Substitutions in an antibody Fv against ApaG

The target is protein ApaG from Shewanella pealeana.

Target sequence: MNQLAASVSVDVQTAYIETQSSPDEDKYLFSYTITISNLSNEAITLKSRHWCITDADGRKSEVHGTGVVGETPTIKPNSSYEYTSGTVLETPLGVMEGSYTMVDSDGNEFEAPISAFRLSIPGLLH

Starting Fv, numbered sequentially along each chain: VH: QITLKESGPTLVKPTQTLTLTCSFSGFSLDTSDVGVGWIRQPPGKALEWLALIKDERLKFHTTSLKTRLTISKDTSKNQVVLTMTNMDPVDTATYYCARNESEEPEFRRRYNIWGQGTTVTVSS VL: ELVLTQPPSVSAAPGQKVTISCSGSSSDFARQVVSWYQQLPGTAPKLLIYDNSKRPSGIPDRFSGSKSGTSATLGITGLQTGDEADYYCGTLDGSLFGAVFGGGTELTVL

Here is the predicted structure of the unmutated complex.
Amino acid sequence: MNQLAASVSVDVQTAYIETQSSPDEDKYLFSYTITISNLSNEAITLKSRHWCITDADGRKSEVHGTGVVGETPTIKPNSSYEYTSGTVLETPLGVMEGSYTMVDSDGNEFEAPISAFRLSIPGLLH
Amino acid sequence: QITLKESGPTLVKPTQTLTLTCSFSGFSLDTSDVGVGWIRQPPGKALEWLALIKDERLKFHTTSLKTRLTISKDTSKNQVVLTMTNMDPVDTATYYCARNESEEPEFRRRYNIWGQGTTVTVSS
Amino acid sequence: ELVLTQPPSVSAAPGQKVTISCSGSSSDFARQVVSWYQQLPGTAPKLLIYDNSKRPSGIPDRFSGSKSGTSATLGITGLQTGDEADYYCGTLDGSLFGAVFGGGTELTVL
């Protein structure tokens, strides 16, 4: 793992959006709020994102895109960047994981992994 | 060239159902990266978002009017249809359809190309 | 429920600069991007700014946008009489799938 990548912390909070979901139509909407913390001593810039989304039936989809929410933020040392986005699943449970492509202060690219996190309607576990 | 145009009645009586059609060209709703939304504007007042469709499984409605609104598409005709039940004089407005852009899975809702609007008056 | 607040009106002379503010009622707005729409008298709205600060093709660089926290700003320099219009900010609503617009700002060029 790149040493700078180990200094990037990615925290995720998820929520089920019941008011716009329709379980009878297999439509389950979720939000995720991501906090990207730069624990290093140099500025880093988010350039792109890669998501792998797996639903409860094992169907996978991938997303590659420039930036996040229309931005390519530069995160100063010991600072964080927070954003909220969302996705739609056809099942009440799924998993998201991926990576950000980052650029360090010298212009070198590196990957910051995003650990798998679950999207689930309330009360589904167990 | 991307265009959208609204059509439908310009006068509706209270309690009647309004049906508006958005006819568009220059893009397709076959993919999930674009949609068509409806926004209205009462005379001299602000814009109010009503609904958005990306495909038959991805429809969204403003919460306050959800029980009165239906949105659907006819991909073969490049049309989106908005139906609003139980019309009232306060629903008098200019109704716009507009092309929506978003990047998956992120939900950025910008309306980049608008129709010219159609004015609907609700009166007895 | 997210409310976007704009001043009802602003005015300035031709050639001058004006700013139009857009304030969100909740911290959720801080995590979202804003769009700005221009509505010339008797016409449909036109997208001016998206993703806080980006201009669609054909929008001159005298229109600018910025956002910090729960506040966003549209800036217009080199004002022209053709800029007289209503200006609306917009973002995602609290469901993250719908939209909410500000109340609009009437720009008068004197």

All structures and effects on binding are computed from a model's assessment of the interface, not measured.

1. The first variant combines VH K59I/VL D51Q. In the starting design, VH K59 makes a backbone hydrogen bond to target K27, and VL D51 rests against target G70. The modeled complex suggests that the pair loosens binding, so the starting design remains the parent. The variant cannot be placed reliably on the target, which leaves the loss unexplained.

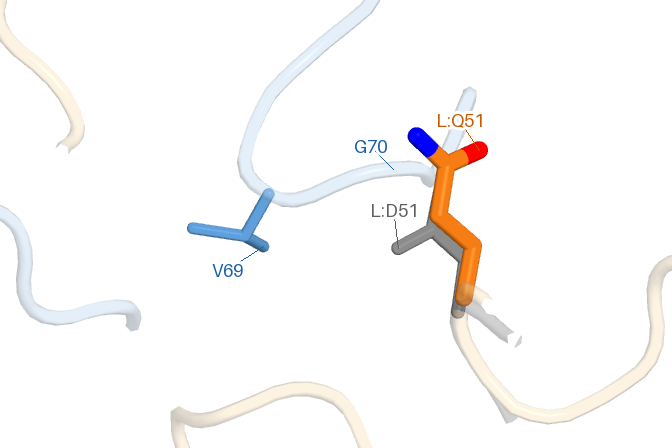
VL D51Q beside target V69 and G70, with the old side chain gray, the new one orange and target residues blue. Throughout, dashed lines are the polar contacts of just the one model drawn; only those that persist from model to model count as bonds in the text.

2. VH P105A/VL L92N replaces a CDR-H3 proline lying against target Y32, W51, I53, V63 and T87, and a leucine with no stable target contact. Predicted binding improves greatly, and this variant becomes the parent. VH A105 keeps only the contact with target V63, while VH E104, VL L96 and VL F97 reach target G65, S85 and F30, respectively. Removing the rigid proline may let the loop settle better, though either substitution could contribute.

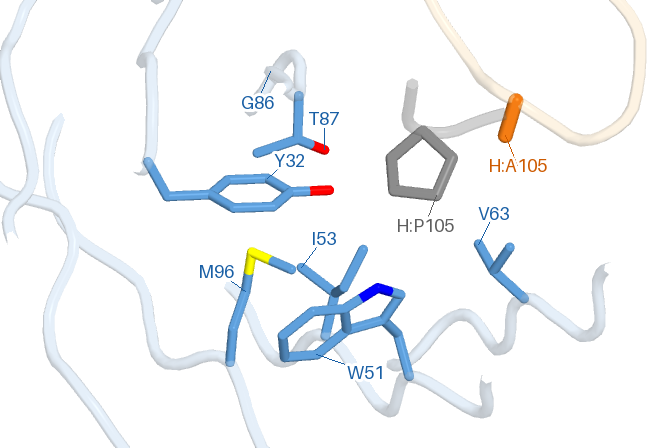
VH P105A among target Y32, W51, I53, V63 and T87.

3. VH L58T/E106V alters a leucine touching target V88 and a glutamate that forms a salt bridge with target R49 and a hydrogen bond to the V69 backbone. Per the model, the pair probably lowers affinity sharply, and the parent stays. No dependable pose emerges, but valine can make neither of the glutamate's polar bonds, which is a plausible cost.

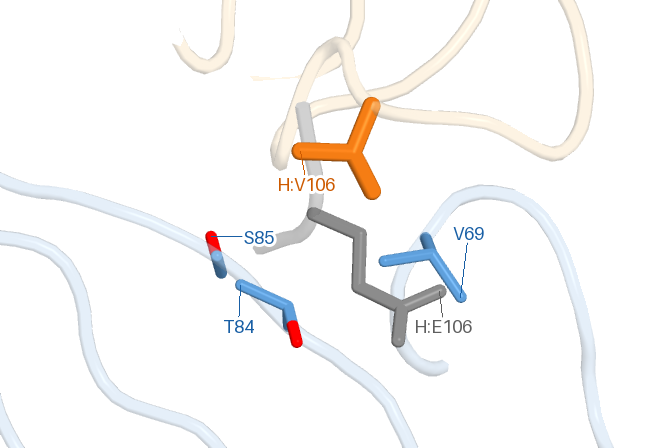
VH E106V near target V69, T84 and S85, with the parent superimposed on the variant's pose.

4. VL S95H/L96Q changes a serine hydrogen-bonded to target Q20 and a leucine nestled against target S31, T84 and S85. After these substitutions, predicted affinity is much lower than the parent's. VL H95 only grazes target I17, while VL Q96 hydrogen-bonds to target T19 and Q20. These bonds apparently do not repay the lost contacts.

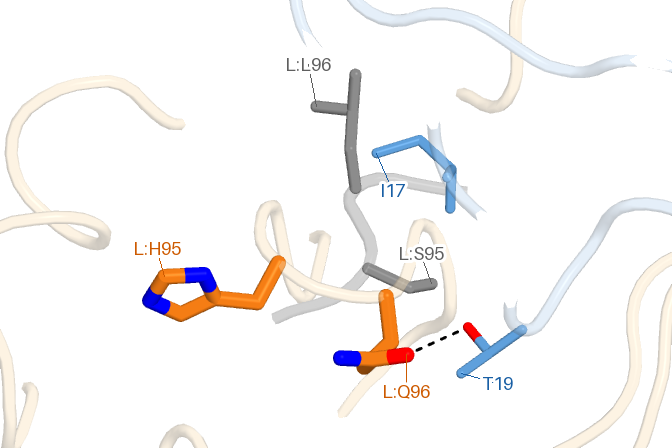
VL S95H/L96Q near target I17 and T19, with the parent superimposed on the variant's pose.

5. VH K59D/E104Y replaces the lysine whose backbone bonds to target K27 and a glutamate contacting target R49, G65 and T66. The variant shows a large predicted affinity loss and is dropped. Its placement is too uncertain to reveal whether the charge reversal or the bulky ring is responsible.

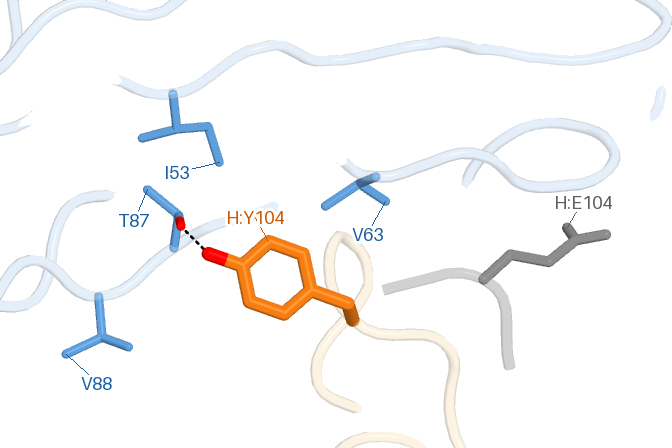
VH E104Y near target I53, V63, T87 and V88, with the parent superimposed on the variant's pose.

6. VL L96E changes only the leucine that lies on target S31, T84 and S85. The modeled complex suggests much looser binding than the parent's. VL E96 bonds to target T19 and Q20, as glutamine did, and VH F60 loses contact with target L29. This position likely prefers a nonpolar side chain, which is easier to withdraw from water.

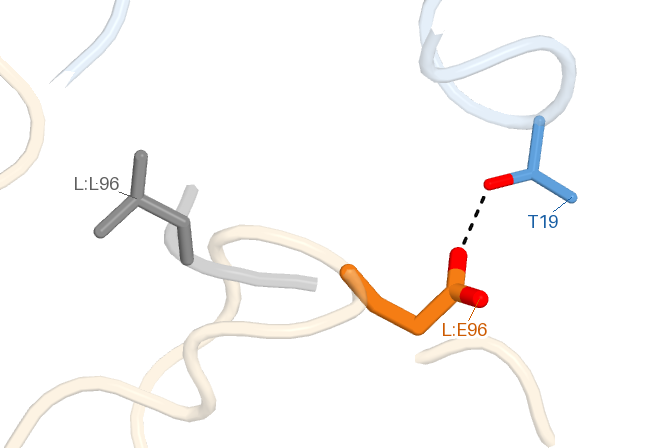
VL L96E beside target T19, with the parent superimposed on the variant's pose.

7. VL N92L/G98T restores the original leucine and replaces a glycine, at two CDR-L3 positions without lasting target contacts. Predicted binding improves, making this the new parent. VL T98 just brushes target Q20, and VL L92 still has no stable contact. Elsewhere, VH F107 gains target L29 and VL F97 gains target S31, which VL L96 gives up. The benefit may come from reshaping the loop, and VL N92 appears dispensable.

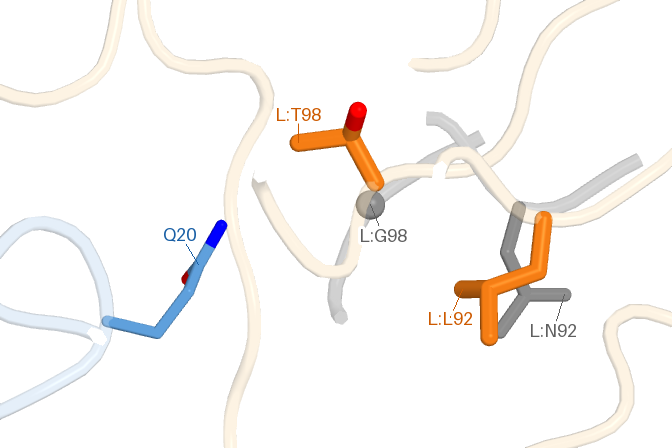
VL N92L/G98T with target Q20.

8. VL F97M replaces a ring that spans target I17, L29, S31, S85 and G86. Per the model, it probably lowers affinity, so the parent stays. Methionine retains only target I17 and L29, suggesting that a flexible chain covers this patch less well than a broad aromatic ring.

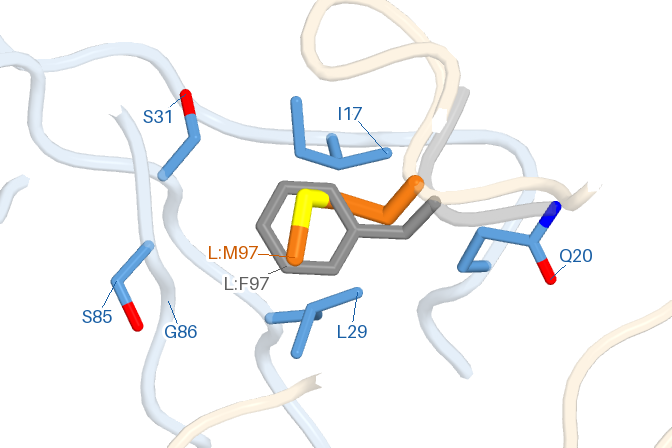
VL F97M among target I17, L29, S31, S85 and G86.

9. VH S102T/E106V changes a serine with no persistent target contact and the glutamate bonded to target R49 and V69. Afterward, computed affinity is far below the parent's. VH T102 makes no stable contact, and VH V106 merely skims target L29 and V88. Although VH E104 takes over the bonds to target R49 and V69, other contacts with G70 and T84 disappear. Both variants carrying VH V106 fare badly, which implicates it without isolating it.

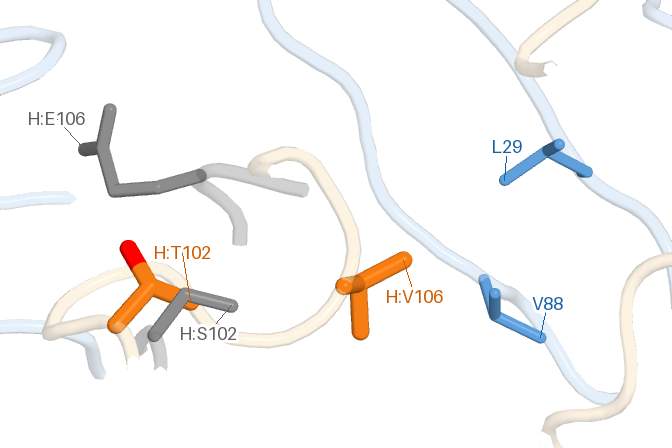
VH S102T/E106V with target L29 and V88, with the parent superimposed on the variant's pose.

10. VH R108V/VL F97Y shortens an arginine lying along target V69 and G70 and adds a hydroxyl to the ring covering target I17, L29, S31, S85 and G86. The prediction is an affinity loss against the parent. VH V108 has no stable target contact, while VL Y97 loses target I17 but bonds to Q20 and the G86 backbone. The salt bridge from VH E106 to target R49 also breaks, so the losses may outweigh the new bonds.

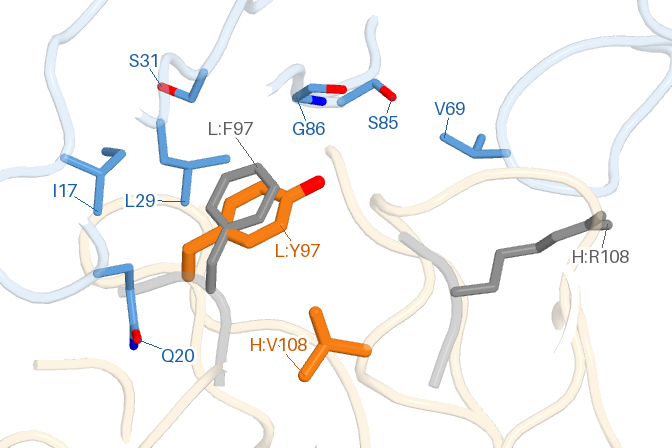
VH R108V/VL F97Y with target I17, Q20, L29, V69 and G86.

11. VH R57D/E106W replaces two residues that form salt bridges, with target E90 and R49 respectively. The modeled complex suggests looser binding, and the parent is kept. VH D57 only glances off target K27, while VH W106 spreads over target R49 and T66 through G70, and VH R108 loses its hold on that stretch. Broader coverage seems not to make up for the two charge pairs.

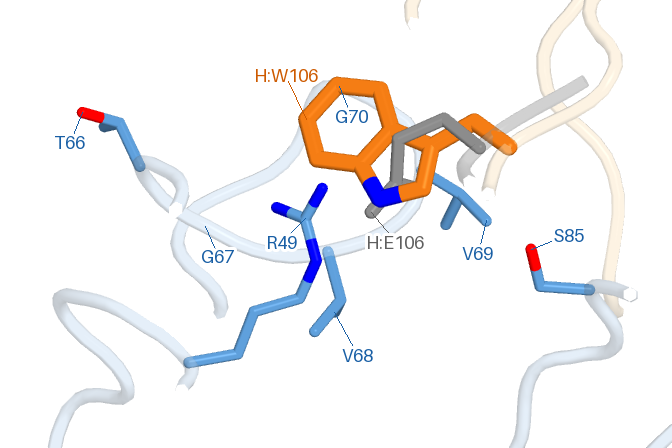
VH E106W beside target R49 and T66 through G70.

12. VH E103P/E106D changes two glutamates paired with target R49, the second also bonded to the V69 backbone. Predicted binding is about unchanged, and the parent stays. VH P103 has no stable contact and VH D106 lightly touches target V69 and G70, but VH E104 now pairs with target R49. That handover did not rescue variant 9, so keeping an acid at VH 106 may also matter.

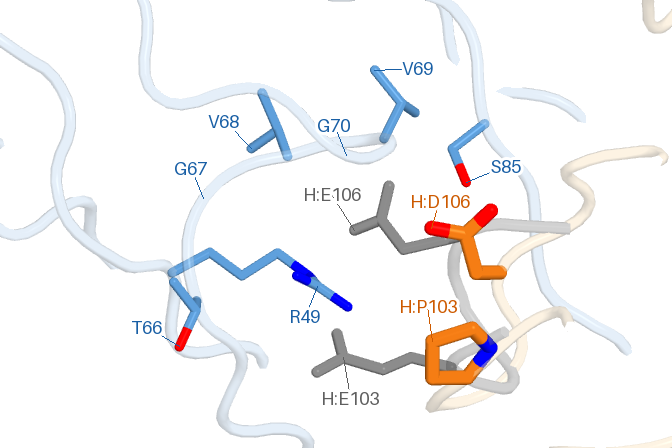
VH E103P/E106D near target R49, V69 and G70.

13. VL V34A trims a CDR-L1 residue with no stable target contact. After this substitution, predicted affinity is higher, and the variant becomes the parent. Alanine makes no lasting contact either, but nearby VL Q32 gains a hydrogen bond to the target T84 backbone. The smaller side chain may give the loop room to adjust.

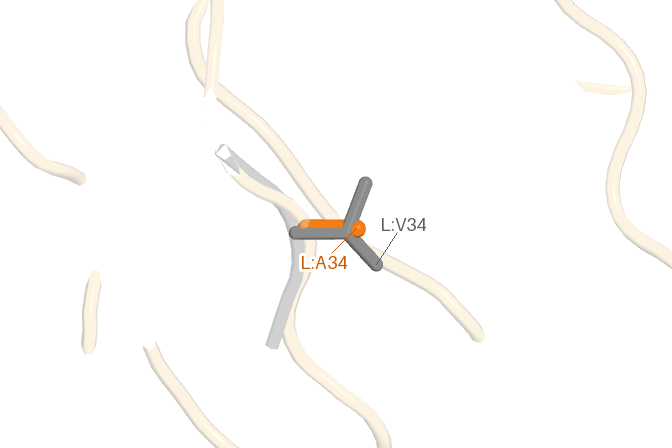
VL V34A, with no target residue near enough to be drawn.

14. VL V33M/L96H replaces a valine touching target E71 and the leucine whose backbone now bonds to target Q20. The variant shows a predicted affinity loss and is set aside. Both contacts survive, but VH R108 and VL D51 lose target G70, and VL N52 loses its bond to target E71. A nonpolar preference at VL 96 would fit, though the longer methionine could also disturb its neighbors.

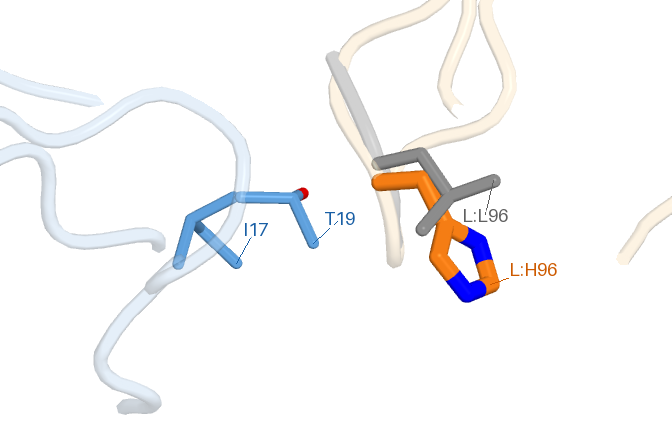
VL L96H near target I17 and T19.

The best design is variant 13, which carries VH P105A and VL V34A/G98T. It is predicted to bind far better than the starting design, and its interface is modeled with confidence.

Final sequence: VH: QITLKESGPTLVKPTQTLTLTCSFSGFSLDTSDVGVGWIRQPPGKALEWLALIKDERLKFHTTSLKTRLTISKDTSKNQVVLTMTNMDPVDTATYYCARNESEEAEFRRRYNIWGQGTTVTVSS VL: ELVLTQPPSVSAAPGQKVTISCSGSSSDFARQVASWYQQLPGTAPKLLIYDNSKRPSGIPDRFSGSKSGTSATLGITGLQTGDEADYYCGTLDGSLFTAVFGGGTELTVL

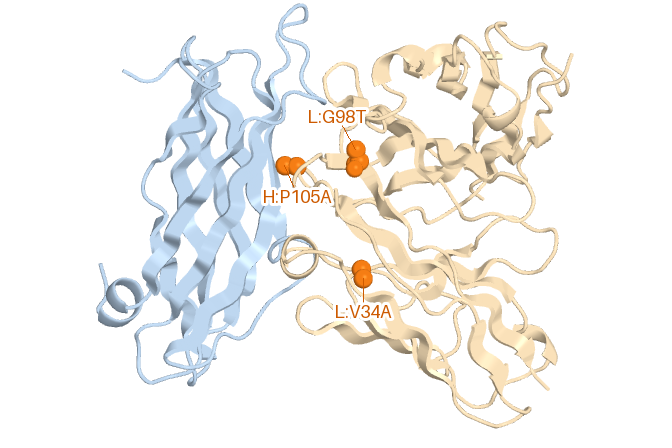
The final complex, with ApaG pale blue, the Fv pale orange and the side chains that differ from the start as orange spheres.

Against ApaG, the predictions favor a nonpolar center flanked by matched charges. The rings of VL F97 and VH F107 cover the target strands around L29 and G86, and VH L58 covers target V88. Around them, VH E106 pairs with target R49, VH R57 with target E90 and VL R31 with target E82, while VH R108 lies along target V69 and G70. The roles of VH F107 and VL R31 rest on modeled contacts alone.

The predictions also favor modest changes that may adjust the loops: alanine at VL 34 and, on the evidence of paired substitutions, alanine at VH 105 and threonine at VL 98. They disfavor polar or charged residues in place of VL L96, methionine at VL 97, and variants that put a hydrophobic residue at VH 106 or replace VH R57, K59 or R108. Extra contacts alone do not ensure better predicted binding.